The target was a flavodoxin-like fold domain-containing protein.

Target sequence: MRTLVIVAHPDIEKSRINKRWIEELEKYSDEITVHELYKVAPNWEFNIEEEQKLLVEHDRYIFQFPLYWYSSPPLLKKWFDDVLTYGFAYGSKGDKVKGKEFGLAISIGGLEKDYKDSGITMDELTKPFHATCLYTGMEFIPSFYLYGAEYKLSDEAINKSAPEYVQYVMNKKYSNI

Starting minibinder sequence: MEQTFLEASQEFLEMIRKGKSTVEELSAQLDKVERQAPNATEEERRRYQAELAALRAENAANI

Backbone model:
Amino acid sequence: MRTLVIVAHPDIEKSRINKRWIEELEKYSDEITVHELYKVAPNWEFNIEEEQKLLVEHDRYIFQFPLYWYSSPPLLKKWFDDVLTYGFAYGSKGDKVKGKEFGLAISIGGLEKDYKDSGITMDELTKPFHATCLYTGMEFIPSFYLYGAEYKLSDEAINKSAPEYVQYVMNKKYSNI
Amino acid sequence: MEQTFLEASQEFLEMIRKGKSTVEELSAQLDKVERQAPNATEEERRRYQAELAALRAENAANI
Repeated sequence: MRTLVIVAHPDIEKSRINKRWIEELEKYSDEITVHELYKVAPNWEFNIEEEQKLLVEHDRYIFQFPLYWYSSPPLLKKWFDDVLTYGFAYGSKGDKVKGKEFGLAISIGGLEKDYKDSGITMDELTKPFHATCLYTGMEFIPSFYLYGAEYKLSDEAINKSAPEYVQYVMNKKYSNI
Repeated sequence: MEQTFLEASQEFLEMIRKGKSTVEELSAQLDKVERQAPNATEEERRRYQAELAALRAENAANI
């Protein structure tokens, strides 16, 4: 199994979490491809054929990003709009991502209690991604979250998350739909 | 002996400044702050909220 990790972070050098996660993923380059949208498209223009080739070549897609205003950084939205086209991801003969696994890896400023039943939940916030999977035939797998970034988590807590994240990215235990 | 709002909130803010806490430790201390909030003066709550907002804003770039 080959996993494509699509990273959308506008300033990765400032991110304690996303930077550390990438560093850990790079130890498994035979199985994991890291693709940083803000680095490959600094002018916000994608080579659509190359992006689609990456999708065809991998079995699982993990979208890694910080939670900004209850959503992703905007270049990720543009990537979806540009890359998941009629005739590739949906529509007549658009079966090229059908059956691929789709997961989210989100670093979150707030604490987990802020996203419990008494407020807006992460399940609610991720519904647009789930809907995209339903429409394209991708399999939406459980998400991976790390909370507390605005509360300045310890280096130890962030470092512990890195091998856990690799296990998530490479895990073969997700149920089939 | 429960912490007062001032004691709980000052400890929480210091935990954030030091950057040596887990999510679980931060959540537990925040629970103590929230339990004491009804007992706080308006000035104590305003100062705490302002200091917390400033720390979170400073750390938001690190997400």

All structures and changes in binding described here came from computation, not measurement.

The first variant, I16->G/E34->Q, was predicted to diminish binding sharply. In the starting design, the binder's I16, in helix 1, lay against the target's Y151, while E34, in helix 2, formed a salt bridge with the target's K113. Glycine offers no side chain and tends to loosen helices, and glutamine has no charge. The variant could not be placed reliably on the target, leaving the effect of each substitution unclear.

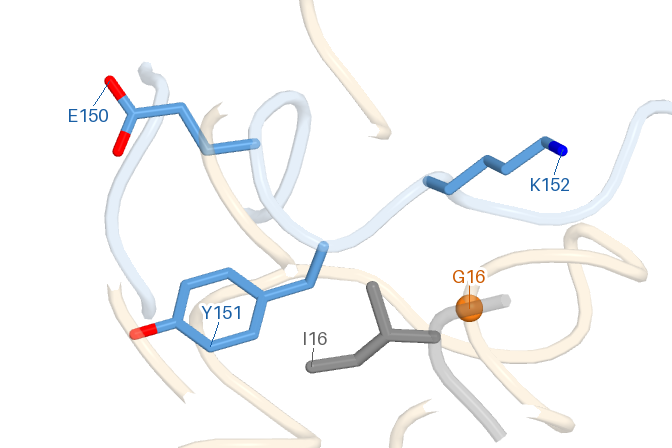
I16->G overlaid on the earlier design's pose, with the old side chain in gray, the new residue in orange and the target's E150, Y151 and K152 in blue. The close-ups each come from a single predicted structure, whose polar contacts are dashed; a bond that most other predictions lack is treated as absent in the text.

With L26->F/I63->E, predicted affinity was lower. Phenylalanine in helix 2 kept leucine's contact with the target's Y151 and also reached L111 and L153. At the binder's C-terminus, I63 had nestled among the target's P66, S107, G109, A149 and E150. Glutamate filled this site less fully, lost a backbone hydrogen bond to H9 and, despite a new bond to the G109 backbone, brought negative charge close to E150. That repulsion may have outweighed any gain from the phenylalanine.

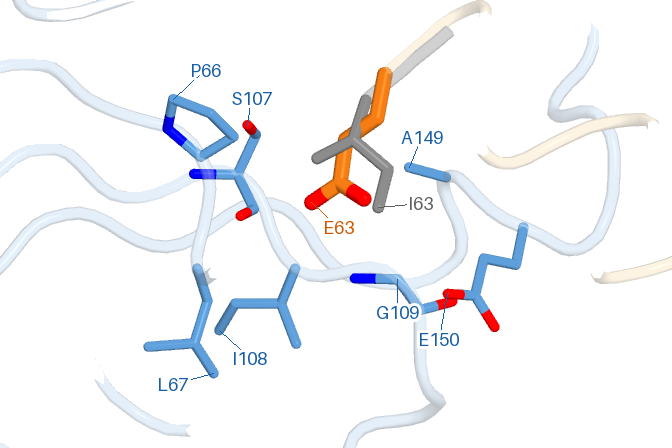
I63->E among target residues including P66, S107, G109, A149 and E150.

D31->E/E34->K left predicted affinity about the same. Both original helix 2 residues formed salt bridges with the target's K113. The longer E31 preserved its bridge and rested against the lysine, whereas K34 merely grazed the target's D114. Two acidic partners for K113 were apparently unnecessary. The starting sequence remained the working design.

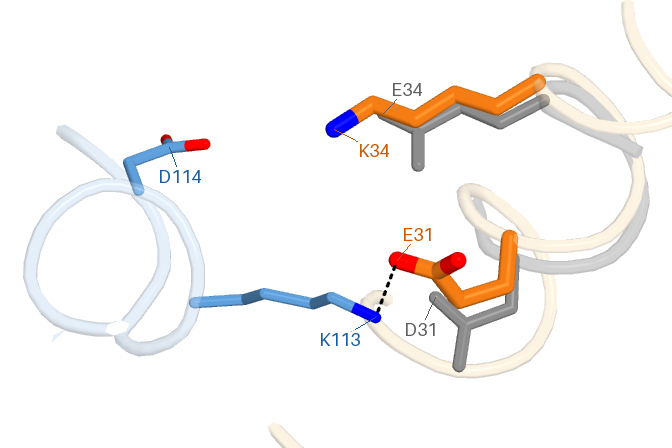
D31->E/E34->K beside the target's K113 and D114.

F12->L/R17->K/S21->T was expected to reduce affinity greatly. The binder's F12, in helix 1, had leaned on the target's Y151, but leucine found no stable contact. In the following loop, threonine lost the backbone-to-backbone hydrogen bond between the binder's S21 and the target's S154. K17 retained arginine's backbone bond to the target's K152. The missing aromatic contact and the detached loop were both plausible causes.

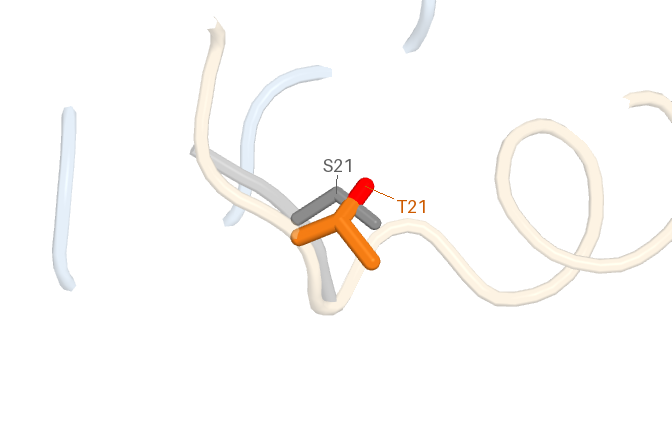
S21->T, with no target residue near enough to be drawn.

Predicted affinity was also much lower for R17->Q/N59->I. Glutamine maintained the backbone bond to the target's K152. In helix 3, however, N59 had hydrogen-bonded to the backbone of the target's E150, which an isoleucine side chain cannot do. Although I59 touched E150, Y151 and K152, the binder's R56 stopped packing against E150, and its N62 lost hold of the target's R16. This suggested that the asparagine helped seat the end of the helix.

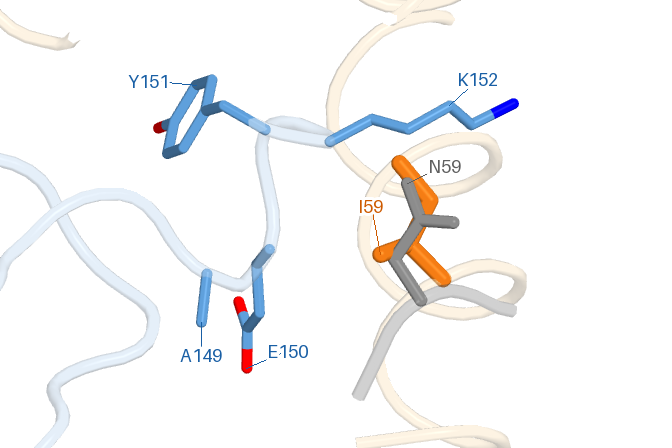
N59->I next to the target's A149, E150, Y151 and K152.

The variant I16->L/G19->A/E34->L was far inferior by the score. It altered the binder's I16 contact with the target's Y151, removed the E34 bridge to K113 and added a methyl group to a loop glycine that skimmed target residues K152 to D155. Glycine can adopt turns that strain other residues, so even alanine might have distorted the loop. With no trustworthy model of the complex, this remained conjecture.

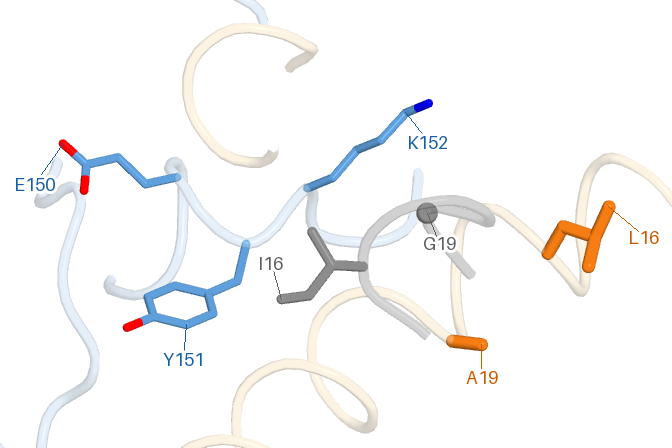
I16->L/G19->A superimposed on the earlier design's pose, near the target's E150, Y151 and K152.

V23->E/L30->V was predicted to boost binding. In helix 2, the binder's V23 had touched the target's Y147 and L153. Glutamate lay along L111 and Y147 and hydrogen-bonded to the backbone of the target's E112, though it also approached that residue's negative charge. V30 contacted the target's K113, as leucine had. Glutamate's combination of a carbon stem and a hydrogen-bonding tip seemed the likelier source of the gain, but it was not tested alone. This pair became part of the working design.

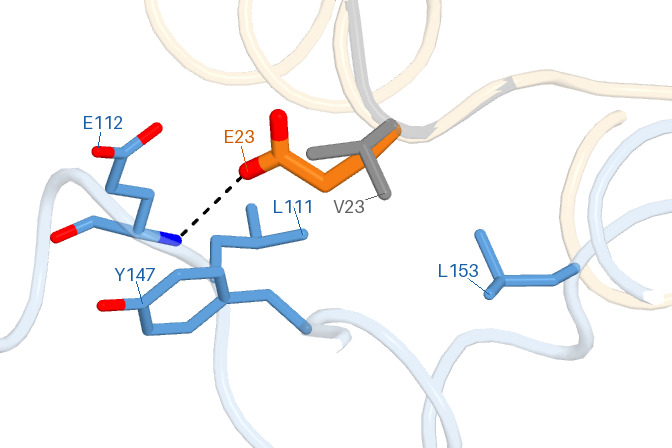
V23->E with the target's L111, E112, Y147 and L153.

Two tyrosines in helix 3, L52->Y/R56->Y, were expected to reduce affinity. The binder's R56 had packed against the target's E150 and Y151, forming a salt bridge with the first and a hydrogen bond with the second. Y56 kept only the packing against E150, and the binder's I63 lost contact with that residue. Y52 lay closer against Y151 than leucine had and hydrogen-bonded to E150, but this probably could not replace arginine's charge and reach.

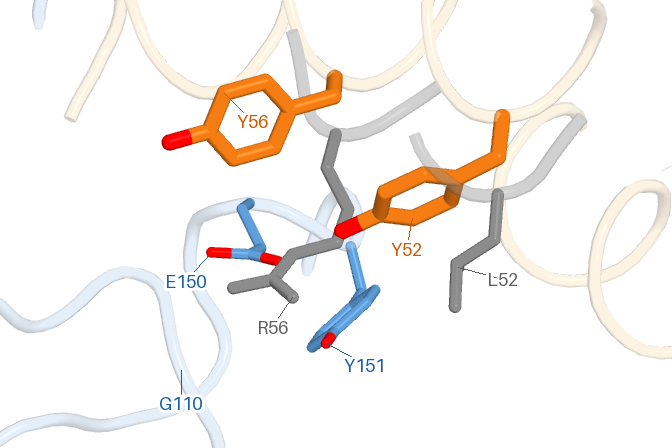
L52->Y/R56->Y near the target's G110, E150 and Y151.

For D31->Q/L52->M, the score was essentially unchanged. Glutamine traded aspartate's salt bridge with the target's K113 for a simple contact, and flexible methionine settled against the target's Y151, which leucine had only brushed. Either the effects canceled or neither mattered much, and neither substitution was kept.

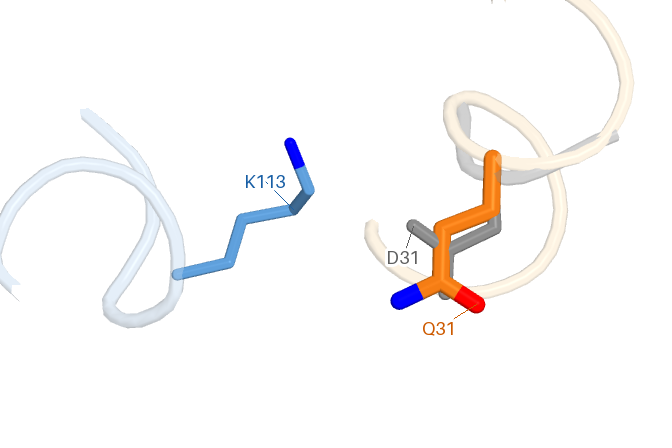
D31->Q alongside the target's K113.

I16->M/V30->W/N59->R was predicted to diminish binding severely. Methionine still met the target's Y151, and tryptophan expanded valine's contact with K113 to include L111 and Y151. Yet the binder's E34 lost its bridge to K113, and R59 gave up asparagine's hydrogen bond to the E150 backbone while placing positive charge near the target's K152. Fresh contacts from the binder's N62 and I63 did not rescue the variant. As with isoleucine at 59, the lost hydrogen bond was a suspect, though the bulky tryptophan may have contributed.

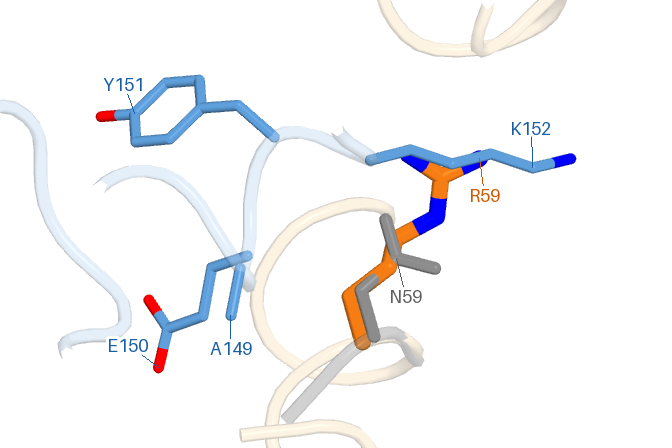
N59->R beside the target's A149, E150, Y151 and K152.

Predicted affinity barely moved with A60->K/A61->E, and the working design stayed as it was. These helix 3 alanines sat at the margin of the interface, A60 near the target's E150 and A61 against its K14. The new charges complemented those neighbors on paper, but both side chains made only glancing contact and neither formed a salt bridge.

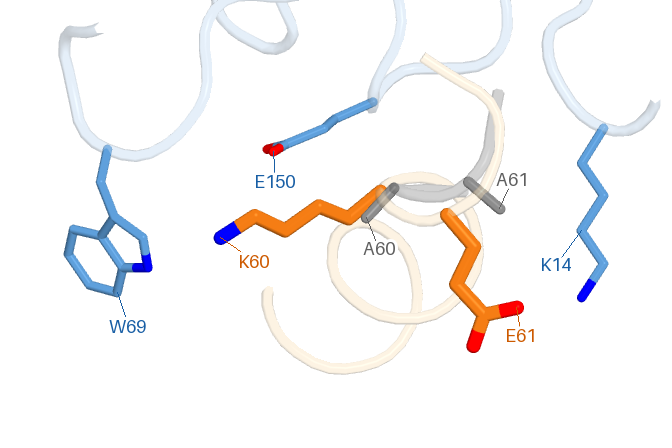
A60->K/A61->E with the target's K14, W69 and E150.

K20->Q/D31->S/N62->S was expected to enhance affinity. In the binder's loop, Q20 stayed as loosely associated with the target's K152 and S154 as lysine had been. S31 surrendered the salt bridge to the target's K113, and S62 preserved asparagine's backbone hydrogen bond and packing with the target's R16. The contacts did not explain the gain, although removing a positive charge near K152 might have helped. All three substitutions were carried forward.

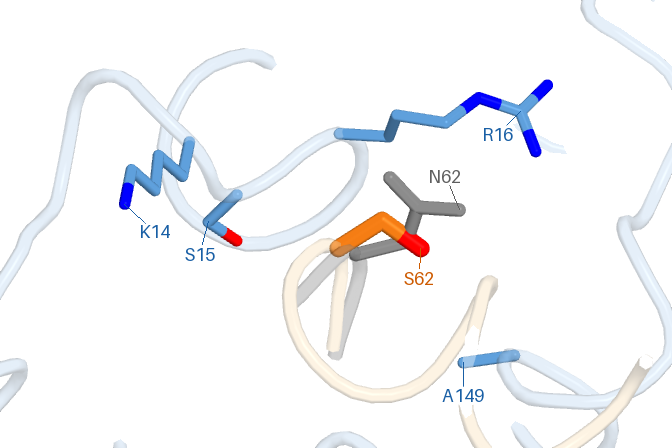
N62->S near the target's K14, S15, R16 and A149.

E23->L/L52->F gave a much lower predicted affinity. Leucine touched the target's Y147 and L153, like the original valine, and lacked glutamate's hydrogen bond to the E112 backbone. F52 rested on the target's Y151, as L52 did in this working design, but the binder's R56 lost its bridge to E150 and its contacts with Y151. The ring may have crowded the arginine, where the more pliable methionine had been tolerated.

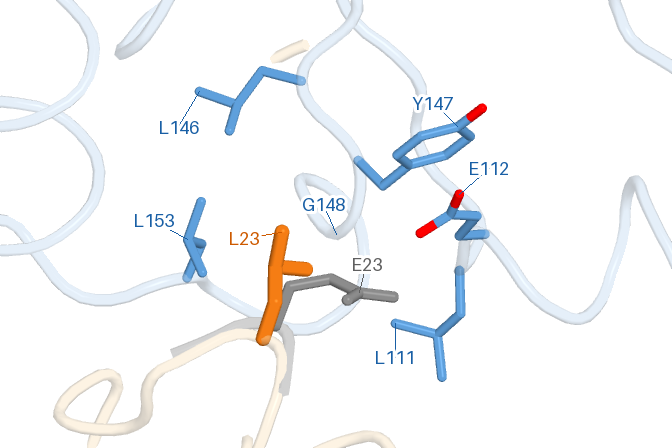
E23->L amid target residues including L111, E112, Y147 and L153.

By the score, I16->N/G19->I/E23->I was markedly inferior. It set a polar side chain where the binder's I16 had met the target's Y151, put a branched residue in place of the loop glycine and removed the glutamate that bonded to the target's E112 backbone. Any of these could have been costly, but no dependable binding pose emerged to distinguish them.

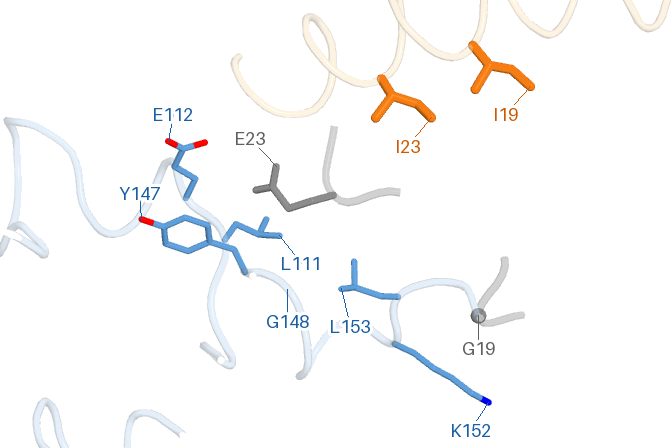
G19->I/E23->I laid over the earlier design's pose, with target residues including L111, E112, Y147 and K152.

A61->G/S62->E made no appreciable difference to predicted binding and was not adopted. Like alanine, glycine scarcely reached the target's K14 and S15. E62 kept serine's backbone bond and packing with the target's R16 and added a salt bridge to K152, while the binder's R17 lost its backbone bond to that same lysine. One interaction may simply have replaced the other.

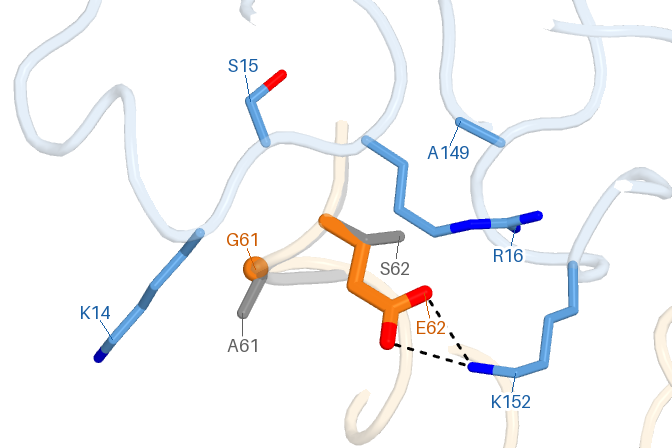
A61->G/S62->E with the target's K14, S15, R16, A149 and K152.

With V30->D/L55->A, expected affinity again held about level. Aspartate turned valine's contact with the target's K113 into a salt bridge and touched L111, but it also sat near the target's acidic D114, possibly offsetting the attraction. The binder's position 55 hardly met the target's E150 as either leucine or alanine. Neither substitution entered the working design.

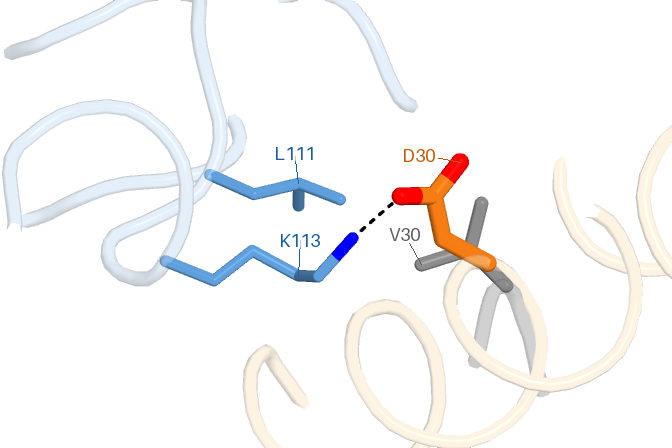
V30->D next to the target's L111 and K113.

The best design overall carried K20->Q/V23->E/L30->V/D31->S/N62->S. It was far superior to the starting design by the score, and its interface was modelled with confidence.

Final sequence: MEQTFLEASQEFLEMIRKGQSTEEELSAQVSKVERQAPNATEEERRRYQAELAALRAENAASI

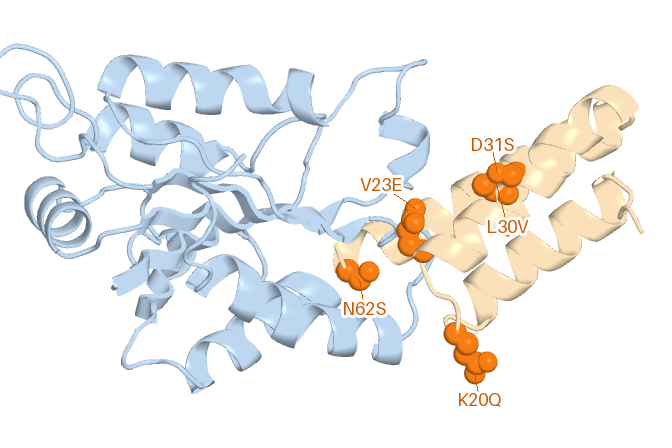
The whole final complex, with the target in pale blue, the binder in pale orange and the side chains that differ from the start as orange spheres.

Since substitutions always came in groups, the preferences of individual positions were inferences. The predictions favored a binder that surrounded the target's Y151 with hydrophobic side chains: F12, I16, L26 and L52. They also favored polar anchors on the target's E150, with the binder's R56 supplying a salt bridge and N59 bonding to the backbone. A hydrophobic I63 suited the site by the target's P66 and A149, and glutamate at 23 suited the patch formed by the target's L111, Y147 and E112 backbone.

Backbone hydrogen bonds joined the binder's R17, S21 and S62 to the target's K152, S154 and R16, respectively, with position 62 accepting several polar side chains. Binder positions 55, 60 and 61 were permissive, and adding or removing salt bridges to the target's K113 from positions 30, 31 and 34 seemed to matter little.

The predictions argued against replacing the binder's I16 or G19, or giving up the hydrogen bonds made by S21, E23, R56 and N59. Variants with an acid at 63, a base at 59 or an aromatic ring at 30 or 52 also had lower predicted affinity. Overall, the computed results favored preserving well-placed hydrogen bonds around a snug hydrophobic center over adding bulk to reach more of the target.